The site on this target, a BlaI/MecI/CopY family transcriptional regulator from Lachnospiraceae, poses a problem of mixed chemistry. Its helices present leucines and phenylalanines alongside glutamates and arginines, so a binder must cover nonpolar surface without burying unpaired charges. The starting design is a 63-residue minibinder that meets the site mainly with two helices. All structures and binding effects described here are computed, and none has been measured.

Target sequence: MNRKTLSPRQLQVMEILWEAKEGMTASAIVKSSPDLQINTVQASLRSLVAKKYVQVGDIVYSGTVLSRSYIPLVSREEYLEMSCRQLSRLSGPSLVFANFIQAEKNEALLDELEEMIQQRKKELKEGE

Starting binder: DEEEEFNYEQIKSILKLLLRYLRKVKKKKKKGEISEAEKKVVERITDFIIEFLEAFLKEADNS

Predicted starting complex, target first:
Amino acid sequence: MNRKTLSPRQLQVMEILWEAKEGMTASAIVKSSPDLQINTVQASLRSLVAKKYVQVGDIVYSGTVLSRSYIPLVSREEYLEMSCRQLSRLSGPSLVFANFIQAEKNEALLDELEEMIQQRKKELKEGE
Amino acid sequence: DEEEEFNYEQIKSILKLLLRYLRKVKKKKKKGEISEAEKKVVERITDFIIEFLEAFLKEADNS
């Protein structure tokens, strides 16, 4: 079952939840990133619950106040697999990917991509 | 009825997540700490990235 794609802001919130070992309150999520505001996080969580990416978890302390925590329903791995399938069907994403690669300044990342391609080519030859 | 629209920023965000995840799992694999579930996900993501790059190369050759 495919779920709707997330906006960059919603994905930012999901990344914070995926890195946590336990559910997080909206306040804890805001504290994790300086560019997030409480109203934005609460709106994102409401949307993520509606999209069934997140569920409401236990009541926990946020400082001295009891607050609702949030738990991811969709794992990072599930989202990545689903996203890969959806992106594979796009006829135009190669230009976006090329722009991403050309803009990437991290040589170690580019070396990783090259290594992945070479390993796949080796596997294809051996499966023949 | 599901829409499959992606804008450039969404695609870029997803690619960064994929690469960050692969980097983390690659380090775990060297330590022998990778689970079977993680192996399967890495394999699927790797196949996707290679198919994506190959599609890009084919478009460049066709121009």

Each round changes the parent, meaning the best design so far, and is compared with it.

## Round 1

E4L, S13N and Y21R together give a poorer predicted binder, and the parent stays. In the parent, loop residue E4 has no steady contact, while in helix 1, S13 grazes target P8 and L11, and Y21 lies against target R76, E77 and L80, hydrogen-bonding to E77. The variant cannot be placed on the target with confidence. Losing the tyrosine ring is a plausible cause, but the changes cannot be separated.

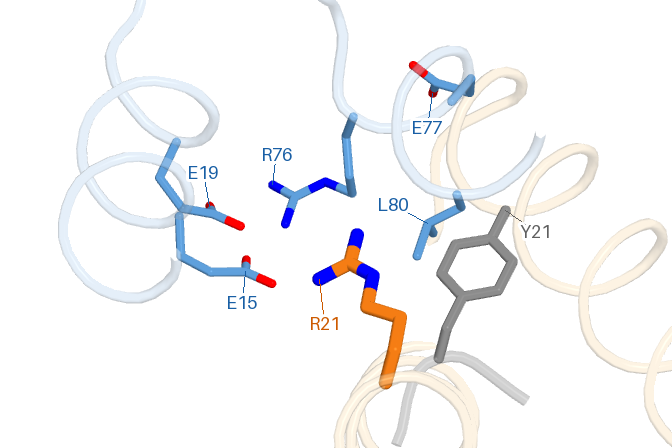
Y21R near target E15, E19, R76, E77 and L80, with the old side chain gray, the new one orange and target residues blue. These views use one predicted model apiece and draw its polar contacts as dashes; a bond that most other predictions lack is treated as absent in the text.

## Round 2

With K12M, in helix 1, computed binding goes up. The lysine rests on target F100, whereas methionine reaches both F100 and V96. An uncharged, flexible chain probably suits this nonpolar patch better. Nearby, binder K16 gains a salt bridge to target E104, although binder R23 loses one to target E112. M12 is carried forward.

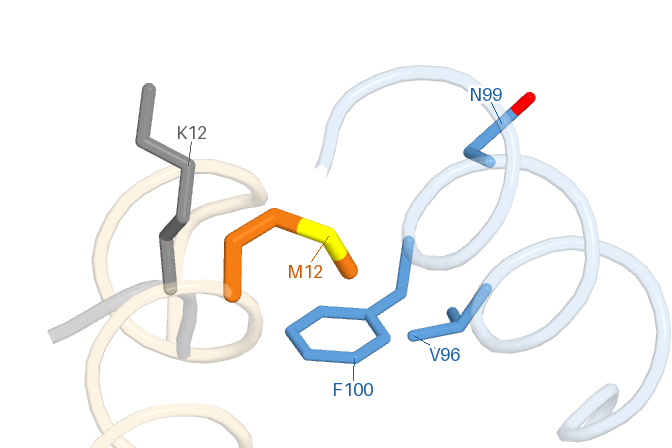
K12M beside target V96, N99 and F100.

## Round 3

D1P leaves predicted binding about the same. Neither aspartate nor proline at the binder's N-terminus holds a steady contact with the target, which likely explains the indifference. The parent keeps D1.

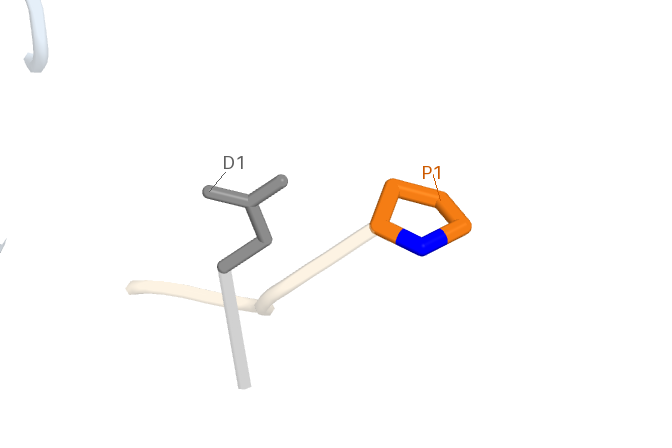
D1P, with the old binder laid onto the new pose and no target residue close enough to draw.

## Round 4

F48Y, in helix 2, is expected to hurt and is discarded. Phenylalanine lies against target C84, L87 and S88; tyrosine keeps C84 and S88 but loses L87. The added hydroxyl finds no hydrogen-bond partner on the target, suggesting that extra length and polarity fit poorly in this largely nonpolar spot.

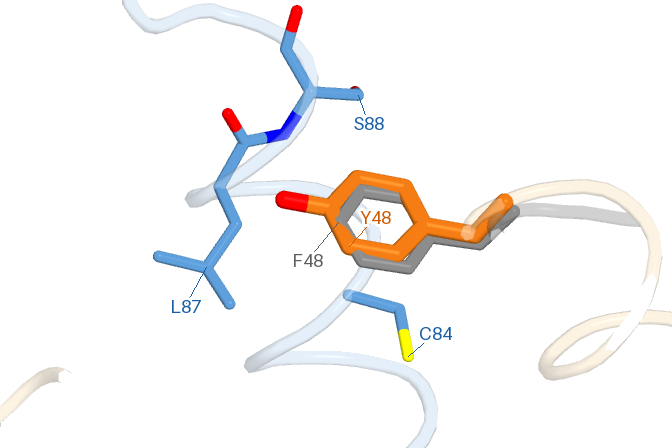
F48Y beside target C84, L87 and S88.

## Round 5

L57K makes the design less likely to bind, by the model, so L57 stays. This helix 2 leucine only brushes target I117, and lysine has no steady contact. So small a direct loss hardly explains the result. The effect may be indirect, since contacts shift in helix 1, where binder K16 loses its salt bridge to target E104.

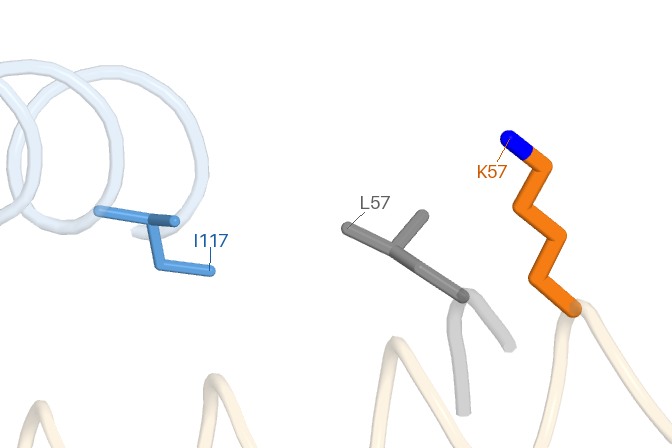
L57K near target I117.

## Round 6

L18M yields a better predicted binder and becomes the parent. Leucine at this helix 1 position touches target L80 and C84, while methionine touches S83 and C84. Both are nonpolar, so the gain is probably one of shape, with the unbranched chain settling more easily against the target helix.

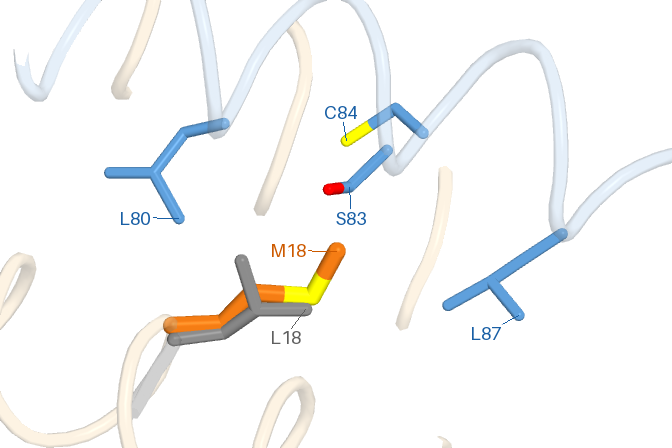
L18M among target L80, S83, C84 and L87.

## Round 7

When I11T, L17F and L19F are combined in helix 1, computed binding goes down, and none is kept. Isoleucine at 11 touches target L87, L90 and V96, but the smaller, polar threonine retains only V96. F17 adds target W18 and R76 to the leucine's contacts, and F19 trades target E112 for F97. Lost nonpolar packing at 11 or crowding by the rings could be responsible; a wider reach does not guarantee a better fit.

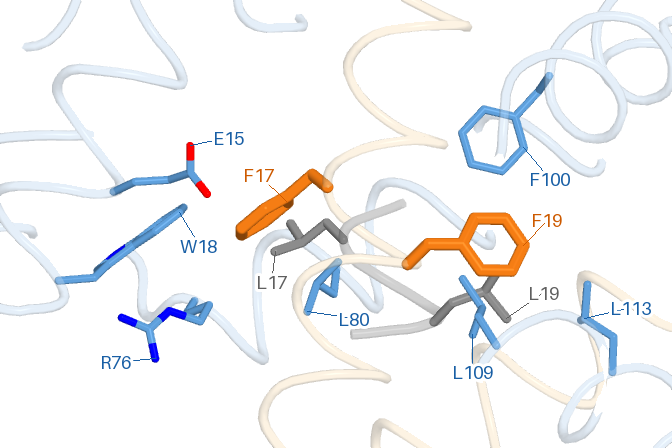
L17F and L19F with target E15, W18, R76, L80, F100, L109 and L113.

## Round 8

I50L, in helix 2, makes no clear difference to computed binding. Isoleucine only skims target R120, whereas leucine settles against M116 and R120. The closer contact brings no evident benefit, and the parent retains I50.

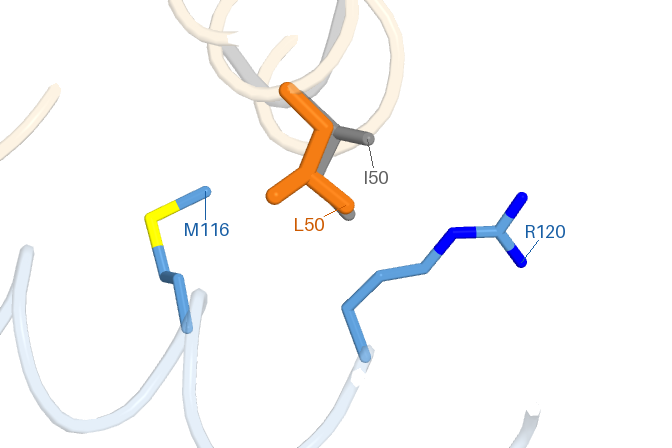
I50L beside target M116 and R120.

## Round 9

F48V, E51R and L53A, all in helix 2, are together expected to help, and all are carried forward. V48 keeps the phenylalanine's contacts with target C84 and L87 using much less bulk. E51 has no steady partner, but R51 hydrogen-bonds to the backbone of target L87 and L90, as suits a long hydrogen-bond donor. A53 keeps the leucine's contact with target F97 and adds I117. Smaller side chains may let the helix sit closer, though no single change can be credited.

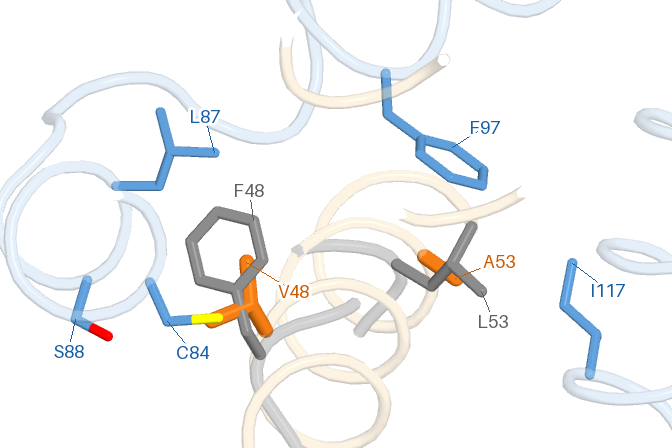
F48V and L53A with target C84, L87, S88, F97 and I117.

## Round 10

After R20K, in helix 1, the design is about as likely to bind, by the model. Both side chains form a salt bridge with target E15 and lean on target L109, so either long, positive residue appears to serve. R20 remains.

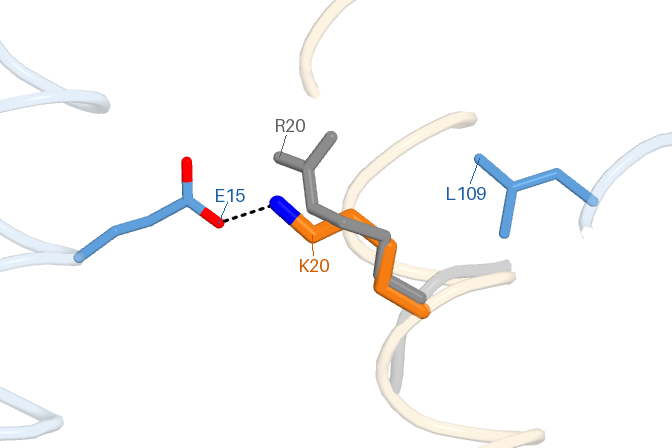
R20K with target E15 and L109.

## Round 11

E38L, R51L and A55G, in helix 2, give a far poorer predicted binder and are dropped. L38 rests on target E77, removing a close approach of like charges. However, L51 cannot make the arginine's hydrogen bonds to the backbone of target L87 and L90, and only grazes S88. G55 gives up the alanine's packing on target P93 and scarcely reaches S94; glycine also tends to destabilize helices. The changes at 51 and 55 are the likelier causes, but neither is tested alone.

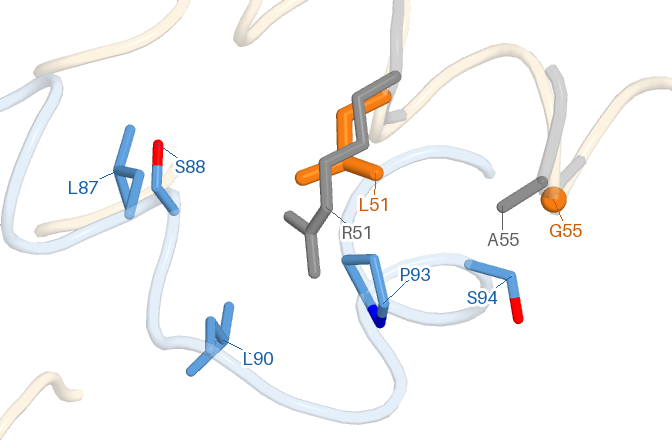
R51L and A55G near target L87, S88, L90, P93 and S94.

## Round 12

Computed binding holds roughly level with R23I, in helix 1. Arginine lies against target A108 and E112 without a salt bridge in this parent, and isoleucine keeps those contacts while adding L109. The position seems to contribute packing that either residue can supply. The change is not adopted.

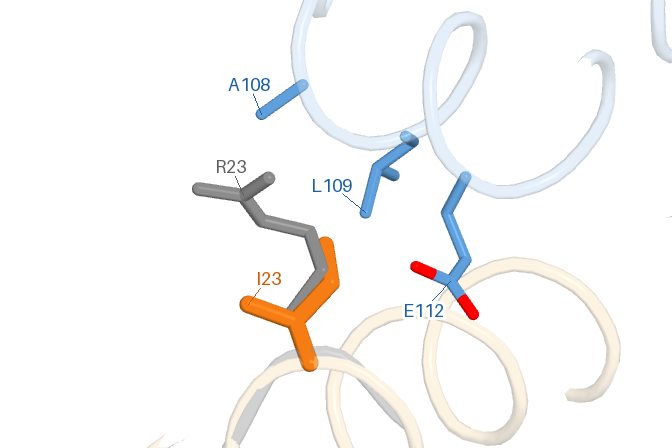
R23I beside target A108, L109 and E112.

## Round 13

With F6M, K16R and A37R, the design is more likely to bind, by the model, and becomes the parent. In the N-terminal loop, M6 keeps the phenylalanine's contacts with target T5 and Q86 but loses L87. In helix 1, R16 preserves the lysine's salt bridge to target E104 and contact with L109, and now also packs against E104. In helix 2, where A37 has no steady contact, R37 reaches target E77 and forms a salt bridge with E81. Pairing with these acidic residues is a reasonable explanation, although the gain belongs to the whole set.

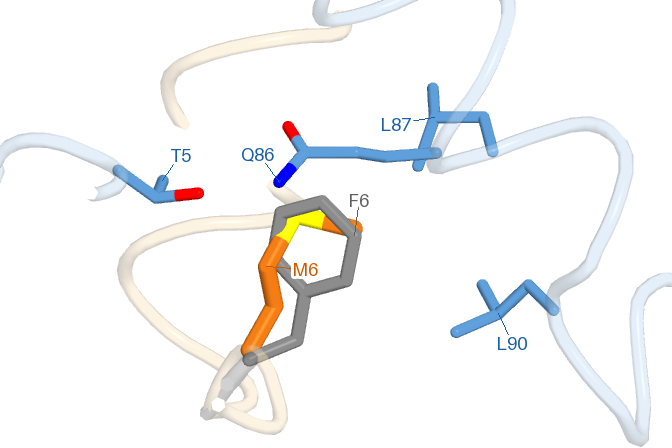
F6M near target T5, Q86, L87 and L90.

## Round 14

K24R, in helix 1, is predicted to be neutral, and K24 stays. Either residue forms a salt bridge with target E19 while lying against the like-charged target R76. The exchange preserves both the attraction and the repulsion.

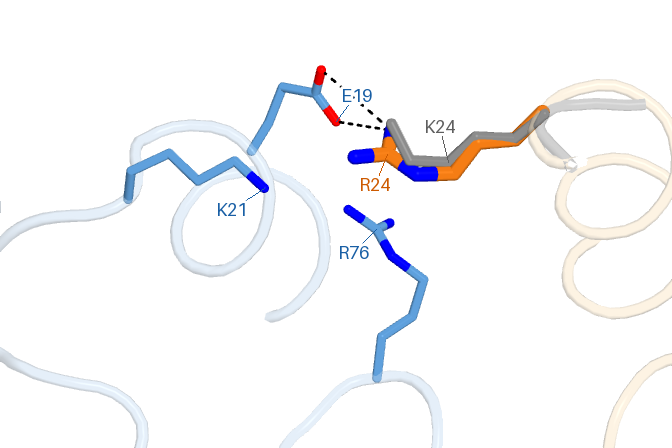
K24R near target E19, K21 and R76.

## Round 15

E38Q leaves computed binding essentially unchanged. The helix 2 glutamate sits close to the like charge of target E77, whereas glutamine touches and hydrogen-bonds to it. This looks favorable locally, but binder I11 loses contact with target L87, and binder K24 with target R76, which may offset it. The parent keeps E38.

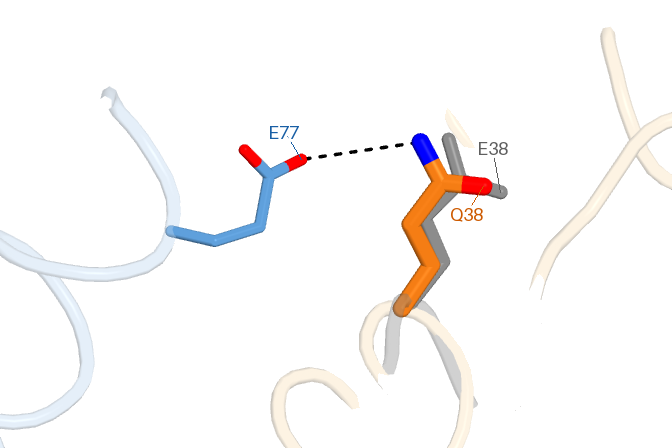
E38Q beside target E77.

## Round 16

I50L, now tried on the current parent, is expected neither to help nor to hurt. Isoleucine here already touches target M116 and R120, and leucine adds I117. As in round 8, the two nonpolar isomers appear interchangeable, and I50 stays.

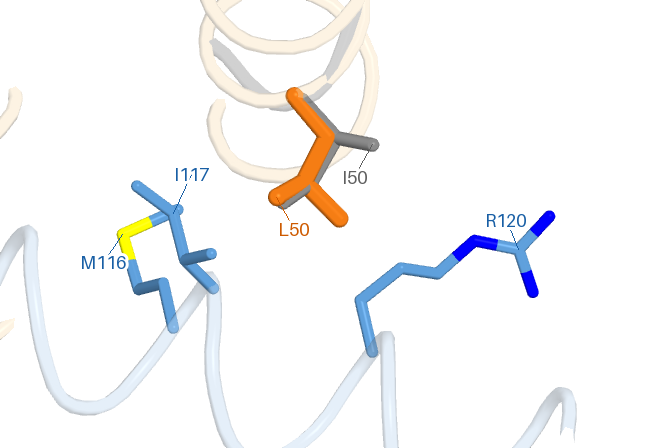
I50L with target M116, I117 and R120.

## Round 17

E3L, K24R and F56Y together produce a comparable predicted binder and are not kept. In the loop, L3 rests on target R89, which the glutamate only brushes. R24 repeats the lysine's interactions with target E19 and R76. In helix 2, Y56 retains the phenylalanine's contacts with target F97 and A98 and adds I101. A hydroxyl seems easier to accommodate here than at binder position 48, though opposing effects within the set could cancel.

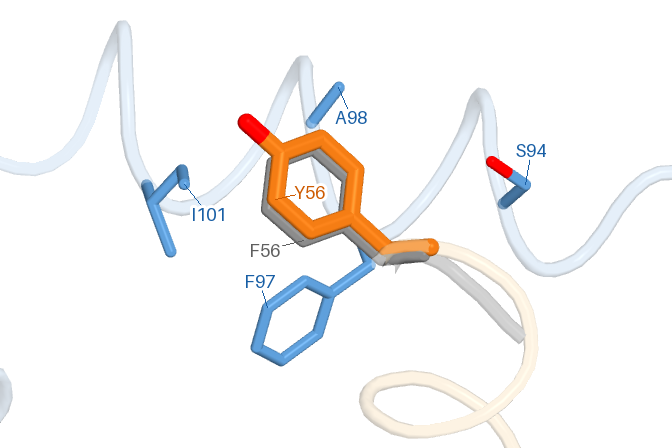
F56Y near target S94, F97, A98 and I101.

## Round 18

Combining D1P, R23I and E33K has little effect on computed binding. Binder loop positions 1 and 33 lack steady target contacts before and after, and I23 touches target A108 and E112 just as arginine does. With the interface so little altered, the result agrees with rounds 3 and 12. The parent is retained.

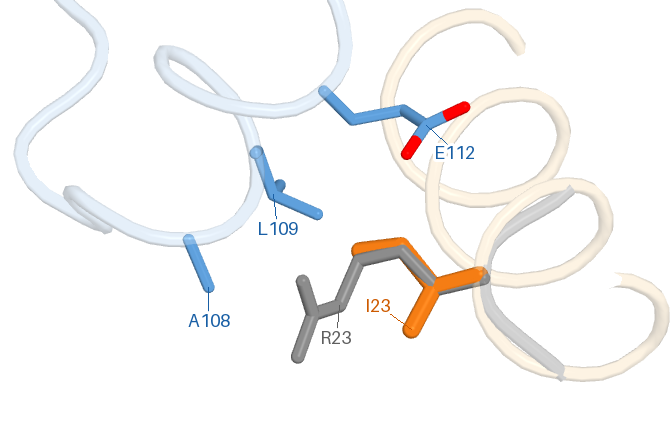
R23I near target A108, L109 and E112.

## Round 19

R44A, in helix 2, leaves predicted binding about where it is, and R44 stays. Both residues touch target C84. The arginine's salt bridge to target E81 in the starting design is absent from this parent, where binder R37 pairs with E81, so shortening the side chain probably sacrifices little.

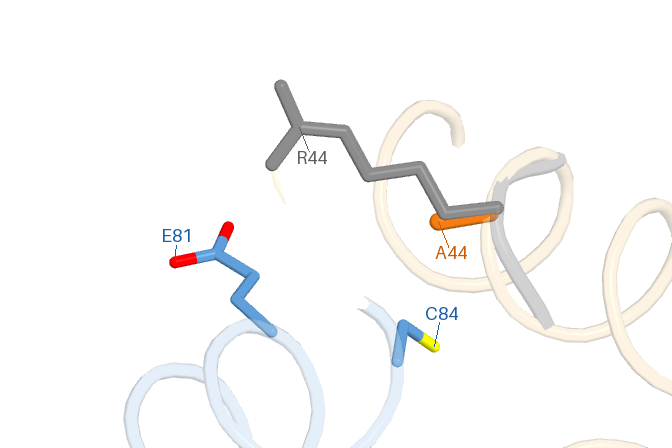
R44A near target E81 and C84.

## The resulting design

The best design is the parent from round 13, which carries F6M, K12M, K16R, L18M, A37R, F48V, E51R and L53A. It is a far better predicted binder than the start, and its interface is modelled with confidence.

Final binder: DEEEEMNYEQIMSILRLMLRYLRKVKKKKKKGEISEREKKVVERITDVIIRFAEAFLKEADNS

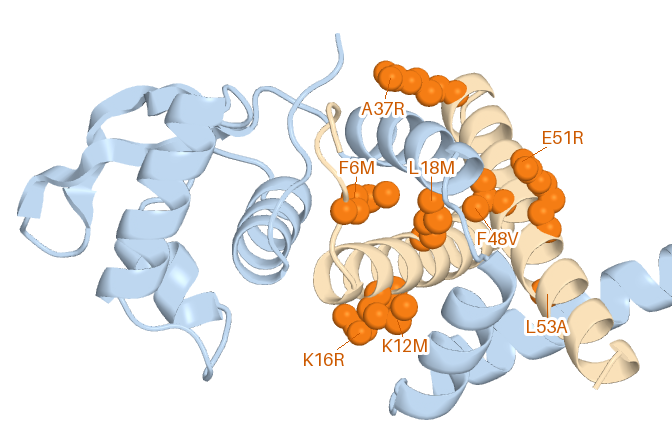
The whole final complex, with the target pale blue, the binder pale orange and side chains that differ from the start as orange spheres.

## What the target wants

The predictions favor a nonpolar center built from both binder helices. In helix 1, binder I11, I14, L15, L17 and L19 cover target residues including L11, L80, L87, L90, F100, L109 and L113. The clearest single gains come from methionine at binder 12, against target F100, and at 18, against target S83 and C84. In helix 2, binder V48 meets target C84 and L87, while binder F52 and F56 cover the region around target F97. The small residues at binder 48 and 53 are supported only as a set with R51, whose backbone hydrogen bonds do not persist in the final model.

Around this center, the predictions favor positive side chains facing the target's glutamates: binder R16 with target E104, R20 with E15, K24 with E19, K26 with E112 and E115, and R37 with E81. Lysine and arginine serve equally at binder 20 and 24. Binder Y21 offers both a ring for target L80 and a hydrogen bond to target E77. Binder positions 1, 23, 38, 44 and 50 tolerate the changes tried, without a predicted gain.

The predictions argue against tyrosine at binder 48 and lysine at 57. Less certainly, because these changes come in groups, they discourage replacing Y21 with arginine, making position 11 polar, putting aromatic rings at 17 and 19, and combining leucine at 51 with glycine at 55.